# Designing an antibody against antibiotic biosynthesis monooxygenase

The target was antibiotic biosynthesis monooxygenase from Comamonadaceae: MSLESTIKKLALITGKPHGGQALREALQTLETKTRNEPGCQAFTFFQALSNPDAFALVETFSNQAALDLHMREPHTQAFFALQLVADVQVVGIVG

The starting antibody Fv, numbered sequentially along each chain: VH: EVQLVESGGGLVQPGGSLRLSCAASGFTFSDYEMSWVRQAPGKGPEWVANILNDGSEIHYVDSVKGRFTISRDNAKNSLYLQMNSLRAEDTAVYYCARLGYMFDEDSYWGQGTLVTVSS VL: DIQMTQSPSSLSASVGDRVTVTCRASEFIFPGLNWYQQKPGKAPKVLIYAAKNLKSGVPSRFSGSGSGTDFTLTISSLQPEDFATYYCQQSFGPGFTFGQGTKLEIK

Modelled complex:
Amino acid sequence: MSLESTIKKLALITGKPHGGQALREALQTLETKTRNEPGCQAFTFFQALSNPDAFALVETFSNQAALDLHMREPHTQAFFALQLVADVQVVGIVG
Amino acid sequence: EVQLVESGGGLVQPGGSLRLSCAASGFTFSDYEMSWVRQAPGKGPEWVANILNDGSEIHYVDSVKGRFTISRDNAKNSLYLQMNSLRAEDTAVYYCARLGYMFDEDSYWGQGTLVTVSS
Amino acid sequence: DIQMTQSPSSLSASVGDRVTVTCRASEFIFPGLNWYQQKPGKAPKVLIYAAKNLKSGVPSRFSGSGSGTDFTLTISSLQPEDFATYYCQQSFGPGFTFGQGTKLEIK
């Protein structure tokens, strides 16, 4: 491959204290709805074994415009509006 | 390197028209949505319009709806802003921009092109 | 439309001072908040994205904090090159609404 257009990210998501179950359920909804987006190629949450309030997201979108559109989706905005998240840290997975 | 070069600014009378162009290079233009942002003298930036990478979605700030048309030509790596029915309050430096959403650290702006609307 | 209100509109400080600029959104936007620096004759440039994340290459004296609707940019030890106008900008959507700016002048 001489040019990579897909966007691959790892996000580290920390929930507010004592909200791990509510956050887990909200993330499950977000995961399901995001996977239906035409530009989403992968979108999977993992929960930390030793901290139920900590999650990782591995995501792949077809290009930057698809990821930007995902950020504007009603299901994405509804997730953040629940105010269950204390912190998000995002790193690129780019070769 | 990412480069955005605007052109087409100038002096125009109220009610007149101008077409701005932006030449993009250094990235896969057709993978990104693009914006026009303007900055009036002594004021902060004001987002004007954006267009999705394939042109399928377009949004405008209310003050320019019906007067301005954003468009793009992905074969030419070019972004355009057709400005009609210009008013004095449209006087500003107009920037072509690739703005980062949420967790995207990358935002790129051109150097801008001045539009002056004056009698 | 999401409105962004910055405070203060201007401030003067000395080299070495700790300075703080605040930004309030008219509705919930966390984490979609950027901080920009703009020097005369130049386009704005990003310092902080997603409320707290320092853009690569930006000095560590810059930091962002806040959640929900209230956000803060802090410069821990002001340097001569930091005089500029600072803008917050929501990147949550729709649009990319900017604050009116905070002009930072060096005494």

Every structure and outcome here came from computer prediction, with nothing measured at the bench.

## The heavy-chain loops and light-chain position 31

The first variant put phenylalanine in place of heavy-chain Tyr101, glutamine in place of heavy-chain Phe103 and glycine in place of light-chain Pro31. It ranked far below its parent, the starting design, and had no reliable pose. Originally, Tyr101 lay against target Asp68, Met71 and Arg72, Phe103 against target Met71, Phe80, Val88 and Val90, and Pro31 against target Phe80. Polar glutamine probably suited that greasy patch poorly, though it was not tested alone.

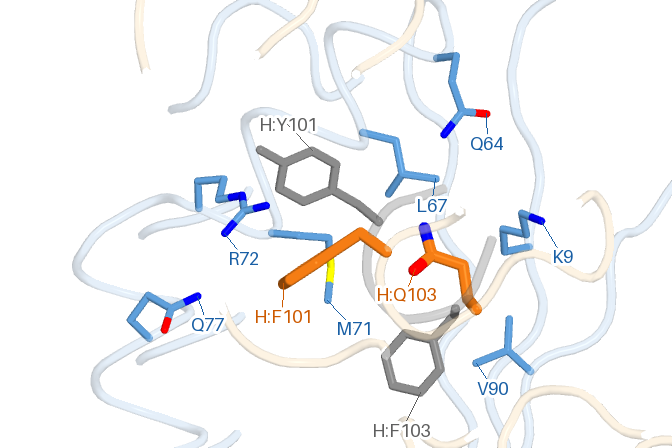
Heavy-chain Phe103 to glutamine and Tyr101 to phenylalanine, with old side chains gray, new ones orange and target residues, including Met71, Arg72 and Val90, blue. Throughout, dashed lines are the polar contacts of just the one model drawn; the discussion ignores those that don't recur across predictions.

Serine in place of heavy-chain Asn53 left computed binding about level, and the parent stayed. Asparagine had rested on target Ala65, which the shorter serine only grazed, suggesting that this contact mattered little.

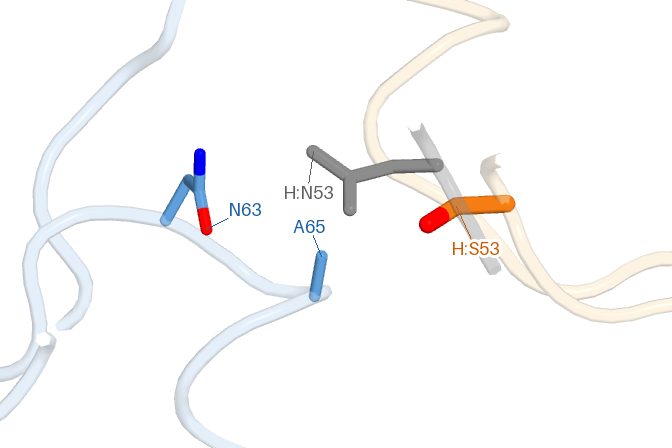
Serine in place of heavy-chain Asn53, beside target Asn63 and Ala65.

With histidine in place of heavy-chain Tyr32, the ranking hardly moved. Either ring sat against target Gln64. Heavy-chain Leu52 gained contact with target Leu69, and heavy-chain Glu57 a salt bridge to target Arg72, but the mutation was not kept.

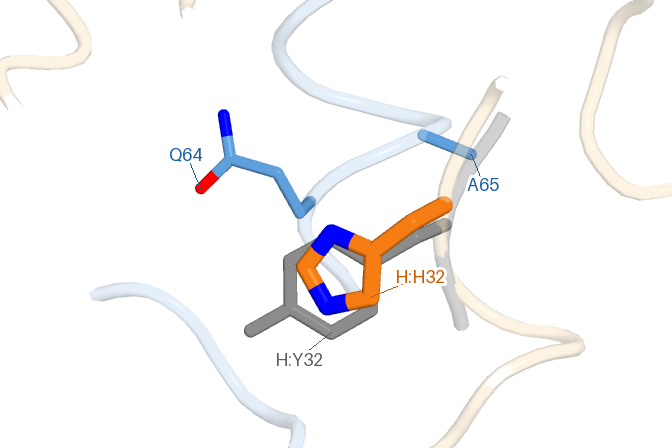
Histidine in place of heavy-chain Tyr32, beside target Gln64 and Ala65.

Leucine in place of light-chain Pro31 made a better predicted binder, which became the parent. Proline had leaned on target Phe80, whereas leucine just brushed target Asp87 and Val88. However, neighbouring light-chain Phe30 now settled onto target Phe80 and Val88, and heavy-chain Glu57 paired with target Arg72. Proline restricts the backbone, so replacing it may have let the loop present Phe30 to the hydrophobic patch.

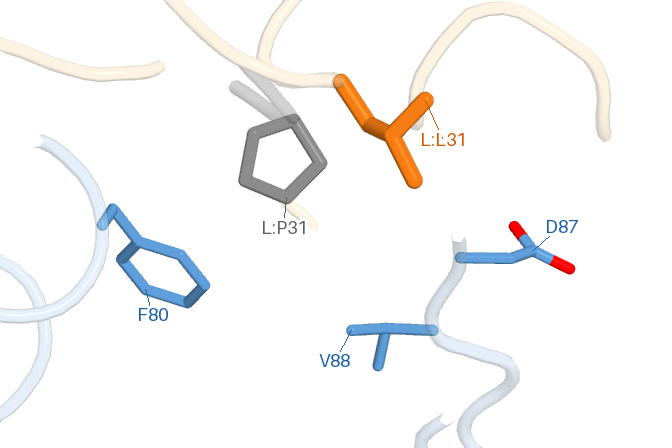
Leucine in place of light-chain Pro31, with target Phe80, Asp87 and Val88.

## Heavy-chain position 52 and the surrounding loops

Next came tyrosine in place of heavy-chain Leu52, serine in place of heavy-chain Asp104 and arginine in place of light-chain Pro94. Computed binding went up, and all three passed into the new parent. Leu52 had scarcely reached target Arg72, while tyrosine lay against target Ala65 and Leu69. Ser104 made no lasting contact but removed a negative charge near target Asp68. Neither residue at light-chain position 94 engaged the target steadily. Better packing and less repulsion were both plausible causes, but the credit could not be divided.

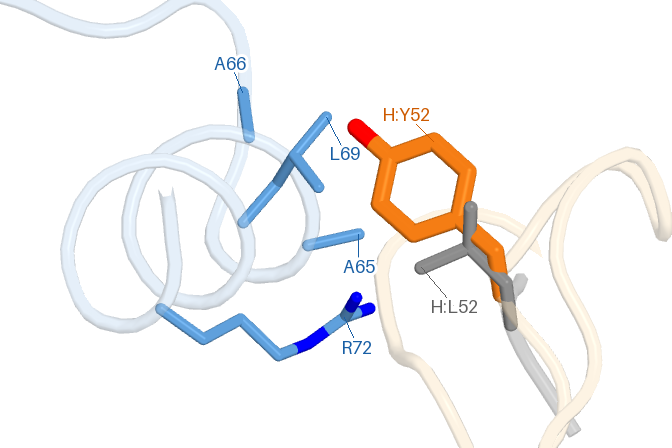
Tyrosine in place of heavy-chain Leu52, with target Ala65, Ala66, Leu69 and Arg72.

A heavy-chain variant combined arginine in place of Asp31, methionine in place of Tyr32 and valine in place of Phe103. It scored far below the parent and could not be placed with confidence. Asp31 had touched target Asn63 and shared a backbone hydrogen bond with target Ala65, while Tyr32 had met target Gln64. Valine is hydrophobic, but may have been too small to span the patch under Phe103.

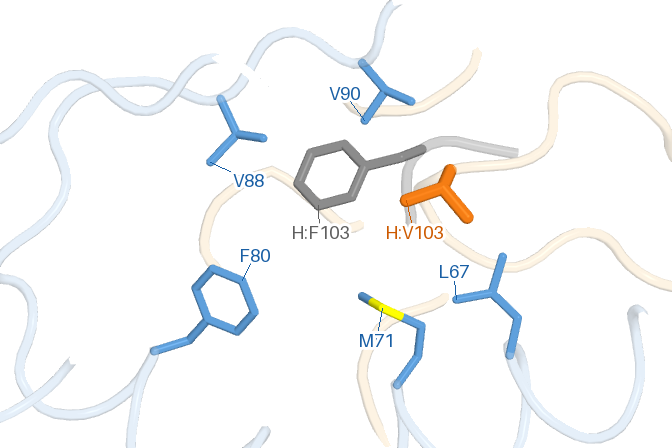
Valine in place of heavy-chain Phe103, overlaid on the parent's pose, with target Met71, Phe80, Val88 and Val90.

## The light-chain loops and heavy-chain CDR2

Phenylalanine in place of light-chain Gly93 weakened the modelled interaction. Like glycine, the ring only skimmed target Gln77. Elsewhere, heavy-chain Tyr52 left target Ala65 and Leu69 for Arg72, so the added bulk may have disturbed existing packing while supplying little of its own.

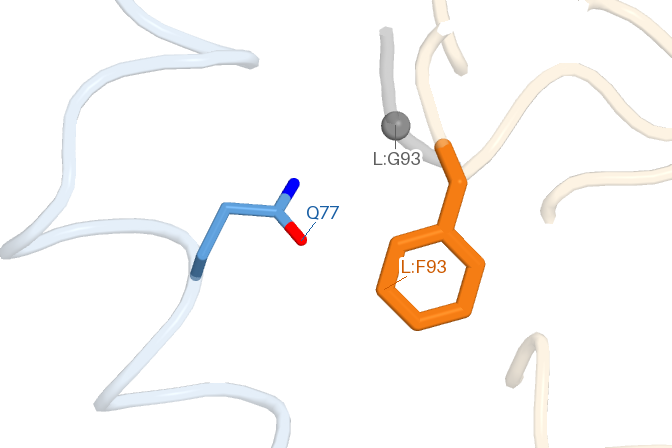
Phenylalanine in place of light-chain Gly93, near target Gln77.

The variant with valine in place of light-chain Leu33 ranked lower. Neither residue had a stable contact with the target, so the contacts did not explain the drop.

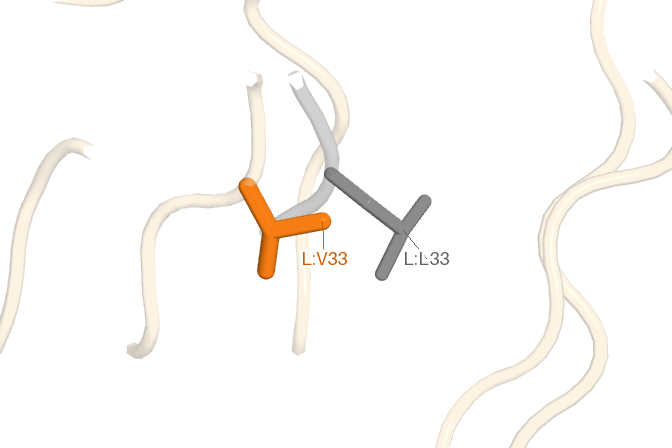
Valine in place of light-chain Leu33, with no target residue near enough to draw.

Valine in place of heavy-chain Tyr52, aspartate in place of heavy-chain Glu57 and glutamine in place of light-chain Phe92 together gave a much poorer predicted binder. Valine lost the packing against target Ala65 and Leu69. Aspartate kept the charge but lost the salt bridge to target Arg72, probably for lack of reach. Phe92 had covered target Gln77 and Phe80, with a backbone hydrogen bond to Gln77, whereas glutamine made only glancing contact with Gln77.

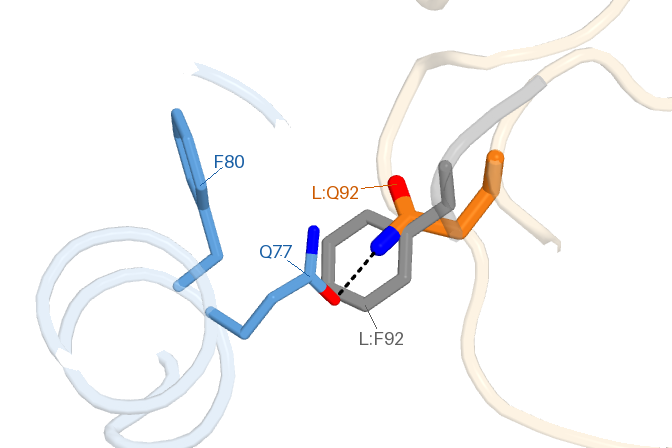
Glutamine in place of light-chain Phe92, with target Gln77 and Phe80.

Another variant carried lysine in place of heavy-chain Tyr52, proline in place of light-chain Leu31 and tyrosine in place of light-chain Arg94. Computed binding fell sharply. In a shifted pose, lysine found no steady partner, proline returned to target Phe80, and Tyr94 grazed target Arg72. Heavy-chain Asp31 also lost its backbone bond to target Ala65. Giving up the ring at 52 and stiffening the light-chain loop again could both have contributed.

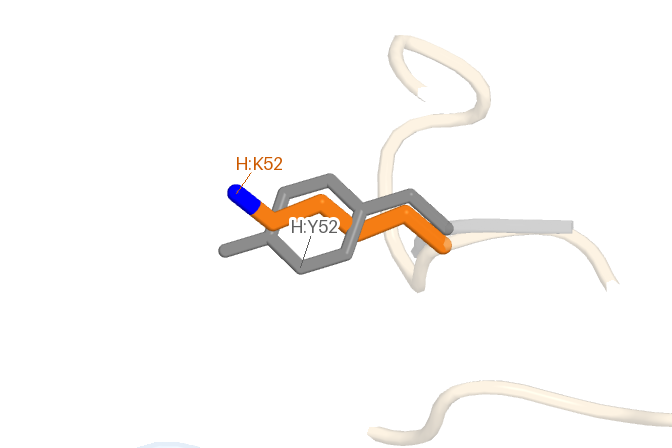
Lysine in place of heavy-chain Tyr52, with the parent overlaid on the new pose and no target residue close enough to show.

With leucine in place of both heavy-chain Asn50 and Tyr52, and methionine in place of light-chain Phe28, the design ranked far lower. No dependable pose emerged. Asn50 had only brushed target Arg72, but Tyr52 had covered target Ala65 and Leu69, and Phe28 target Phe80, Ala81 and Gln83. Earlier parents had docked with leucine at 52, so that reversal alone seemed an incomplete explanation.

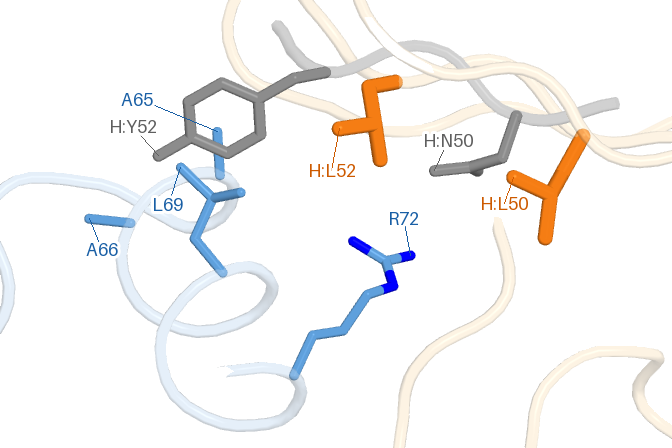
Leucines in place of heavy-chain Tyr52 and Asn50, with target Ala65, Leu69 and Arg72.

Glycine in place of heavy-chain Asn53, asparagine in place of light-chain Leu31 and glycine in place of light-chain Ser91 made the modelled interaction much weaker. Gly53 lost touch with target Ala65, Asn31 replaced leucine's faint contacts with a hydrogen bond to the backbone of target Val88, and position 91 still had no steady partner. The pose moved, and heavy-chain Asp31 lost its contacts with target Asn63 and Ala65. The glycines may have loosened their loops at a cost the new bond could not repay.

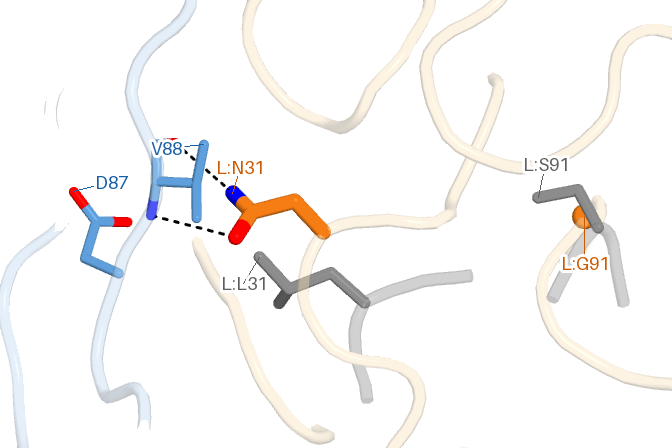
Light-chain Leu31 to asparagine and Ser91 to glycine, with target Asp87 and Val88.

## The CDR3 aromatics and nearby charges

Glycine in place of heavy-chain Asn53 was then joined by tryptophan in place of heavy-chain Phe103 and phenylalanine in place of light-chain Arg94. This variant scored below the parent. Tryptophan held on to target Met71, Val88 and Val90 but not Phe80, hinting that the larger ring fitted less neatly. Phe94 barely reached target Arg72. Once again Gly53 let go of target Ala65, and heavy-chain Asp31 lost its backbone bond there.

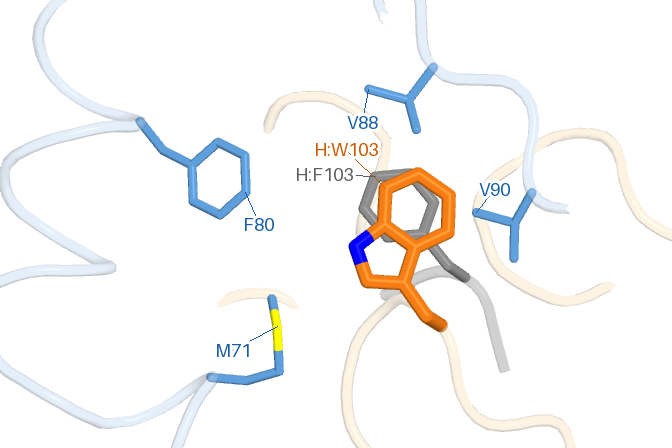
Tryptophan in place of heavy-chain Phe103, with target Met71, Phe80, Val88 and Val90.

On the heavy chain, serine in place of Asn53, aspartate in place of Tyr101 and tyrosine in place of Ser107 lowered computed binding. Tyr101 had lain across target Asp68, Met71 and Arg72, hydrogen bonding to the last. Aspartate instead formed a salt bridge with target Lys9 in an altered pose. Ser53 skimmed target Ala65, and position 107 remained without a stable contact. Since Ser53 had been neutral in the starting design, the missing ring at 101 was a likelier cause.

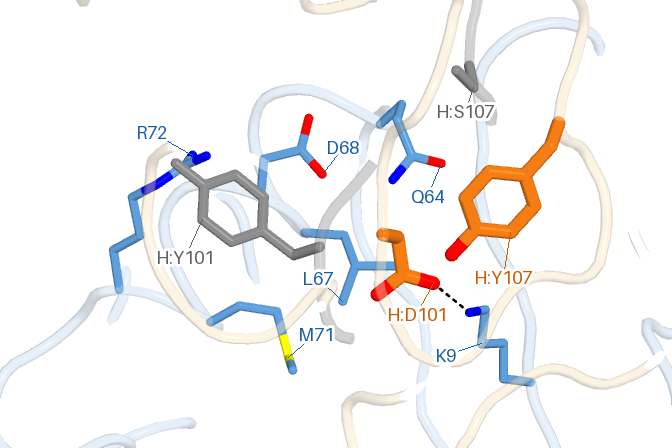
Heavy-chain Tyr101 to aspartate and Ser107 to tyrosine, with target Lys9, Asp68, Met71 and Arg72.

Lysine in place of heavy-chain Glu33, isoleucine in place of heavy-chain Tyr52 and asparagine in place of light-chain Phe92 produced a far poorer predicted binder. Glu33 had sat near the like charge of target Asp68 while bridging to target Arg72. Lysine removed that mismatch, but lost the bridge and hardly touched Asp68. Isoleucine gave up target Ala65 and Leu69, and asparagine only grazed target Gln77 and Phe80. Any of these losses could have mattered.

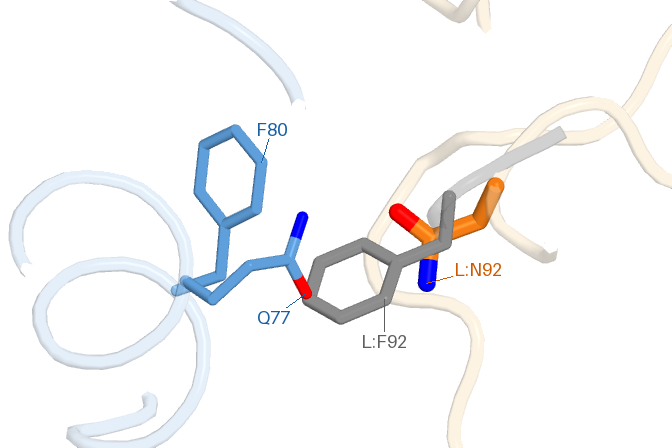
Asparagine in place of light-chain Phe92, with target Gln77 and Phe80.

## The whole interface

The best design carried heavy-chain Tyr52 and Ser104 with light-chain Leu31 and Arg94. It ranked far above the start, and its interface was predicted with confidence.

Its sequence: VH: EVQLVESGGGLVQPGGSLRLSCAASGFTFSDYEMSWVRQAPGKGPEWVANIYNDGSEIHYVDSVKGRFTISRDNAKNSLYLQMNSLRAEDTAVYYCARLGYMFSEDSYWGQGTLVTVSS VL: DIQMTQSPSSLSASVGDRVTVTCRASEFIFLGLNWYQQKPGKAPKVLIYAAKNLKSGVPSRFSGSGSGTDFTLTISSLQPEDFATYYCQQSFGRGFTFGQGTKLEIK

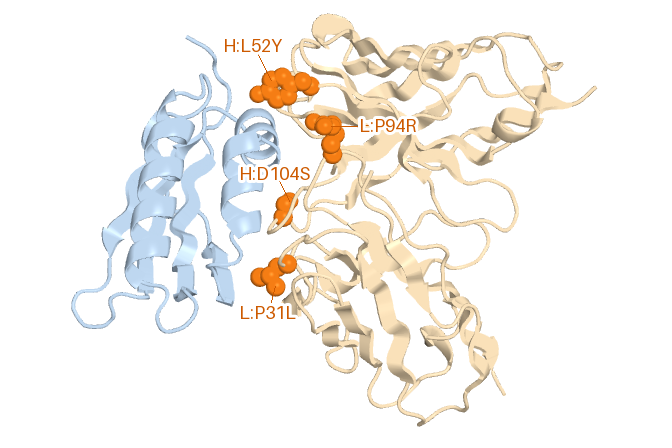
The final complex, with the target pale blue, the binder pale orange and side chains that differ from the start as orange spheres.

The predictions favored aromatic cover around target Phe80: heavy-chain Phe103, which also reached target Met71, Val88 and Val90, and light-chain Phe28, Phe30 and Phe92. They preferred leucine to proline at light-chain position 31, the only gain traced to a single mutation.

Along the target's helical stretch from Gln64 to Arg72, the favored design had tyrosines at heavy-chain positions 52 and 101 and a backbone hydrogen bond from heavy-chain Asp31. Heavy-chain Glu33 and Glu57 paired with target Arg72, while heavy-chain position 104 was uncharged.

The predictions disfavored phenylalanine at light-chain position 93 and valine at light-chain position 33. On the less certain evidence of combined mutations, they also argued against trading the contacting rings for aliphatic or polar side chains, enlarging heavy-chain Phe103, shortening or charge-reversing those glutamates, and adding glycines to the loops.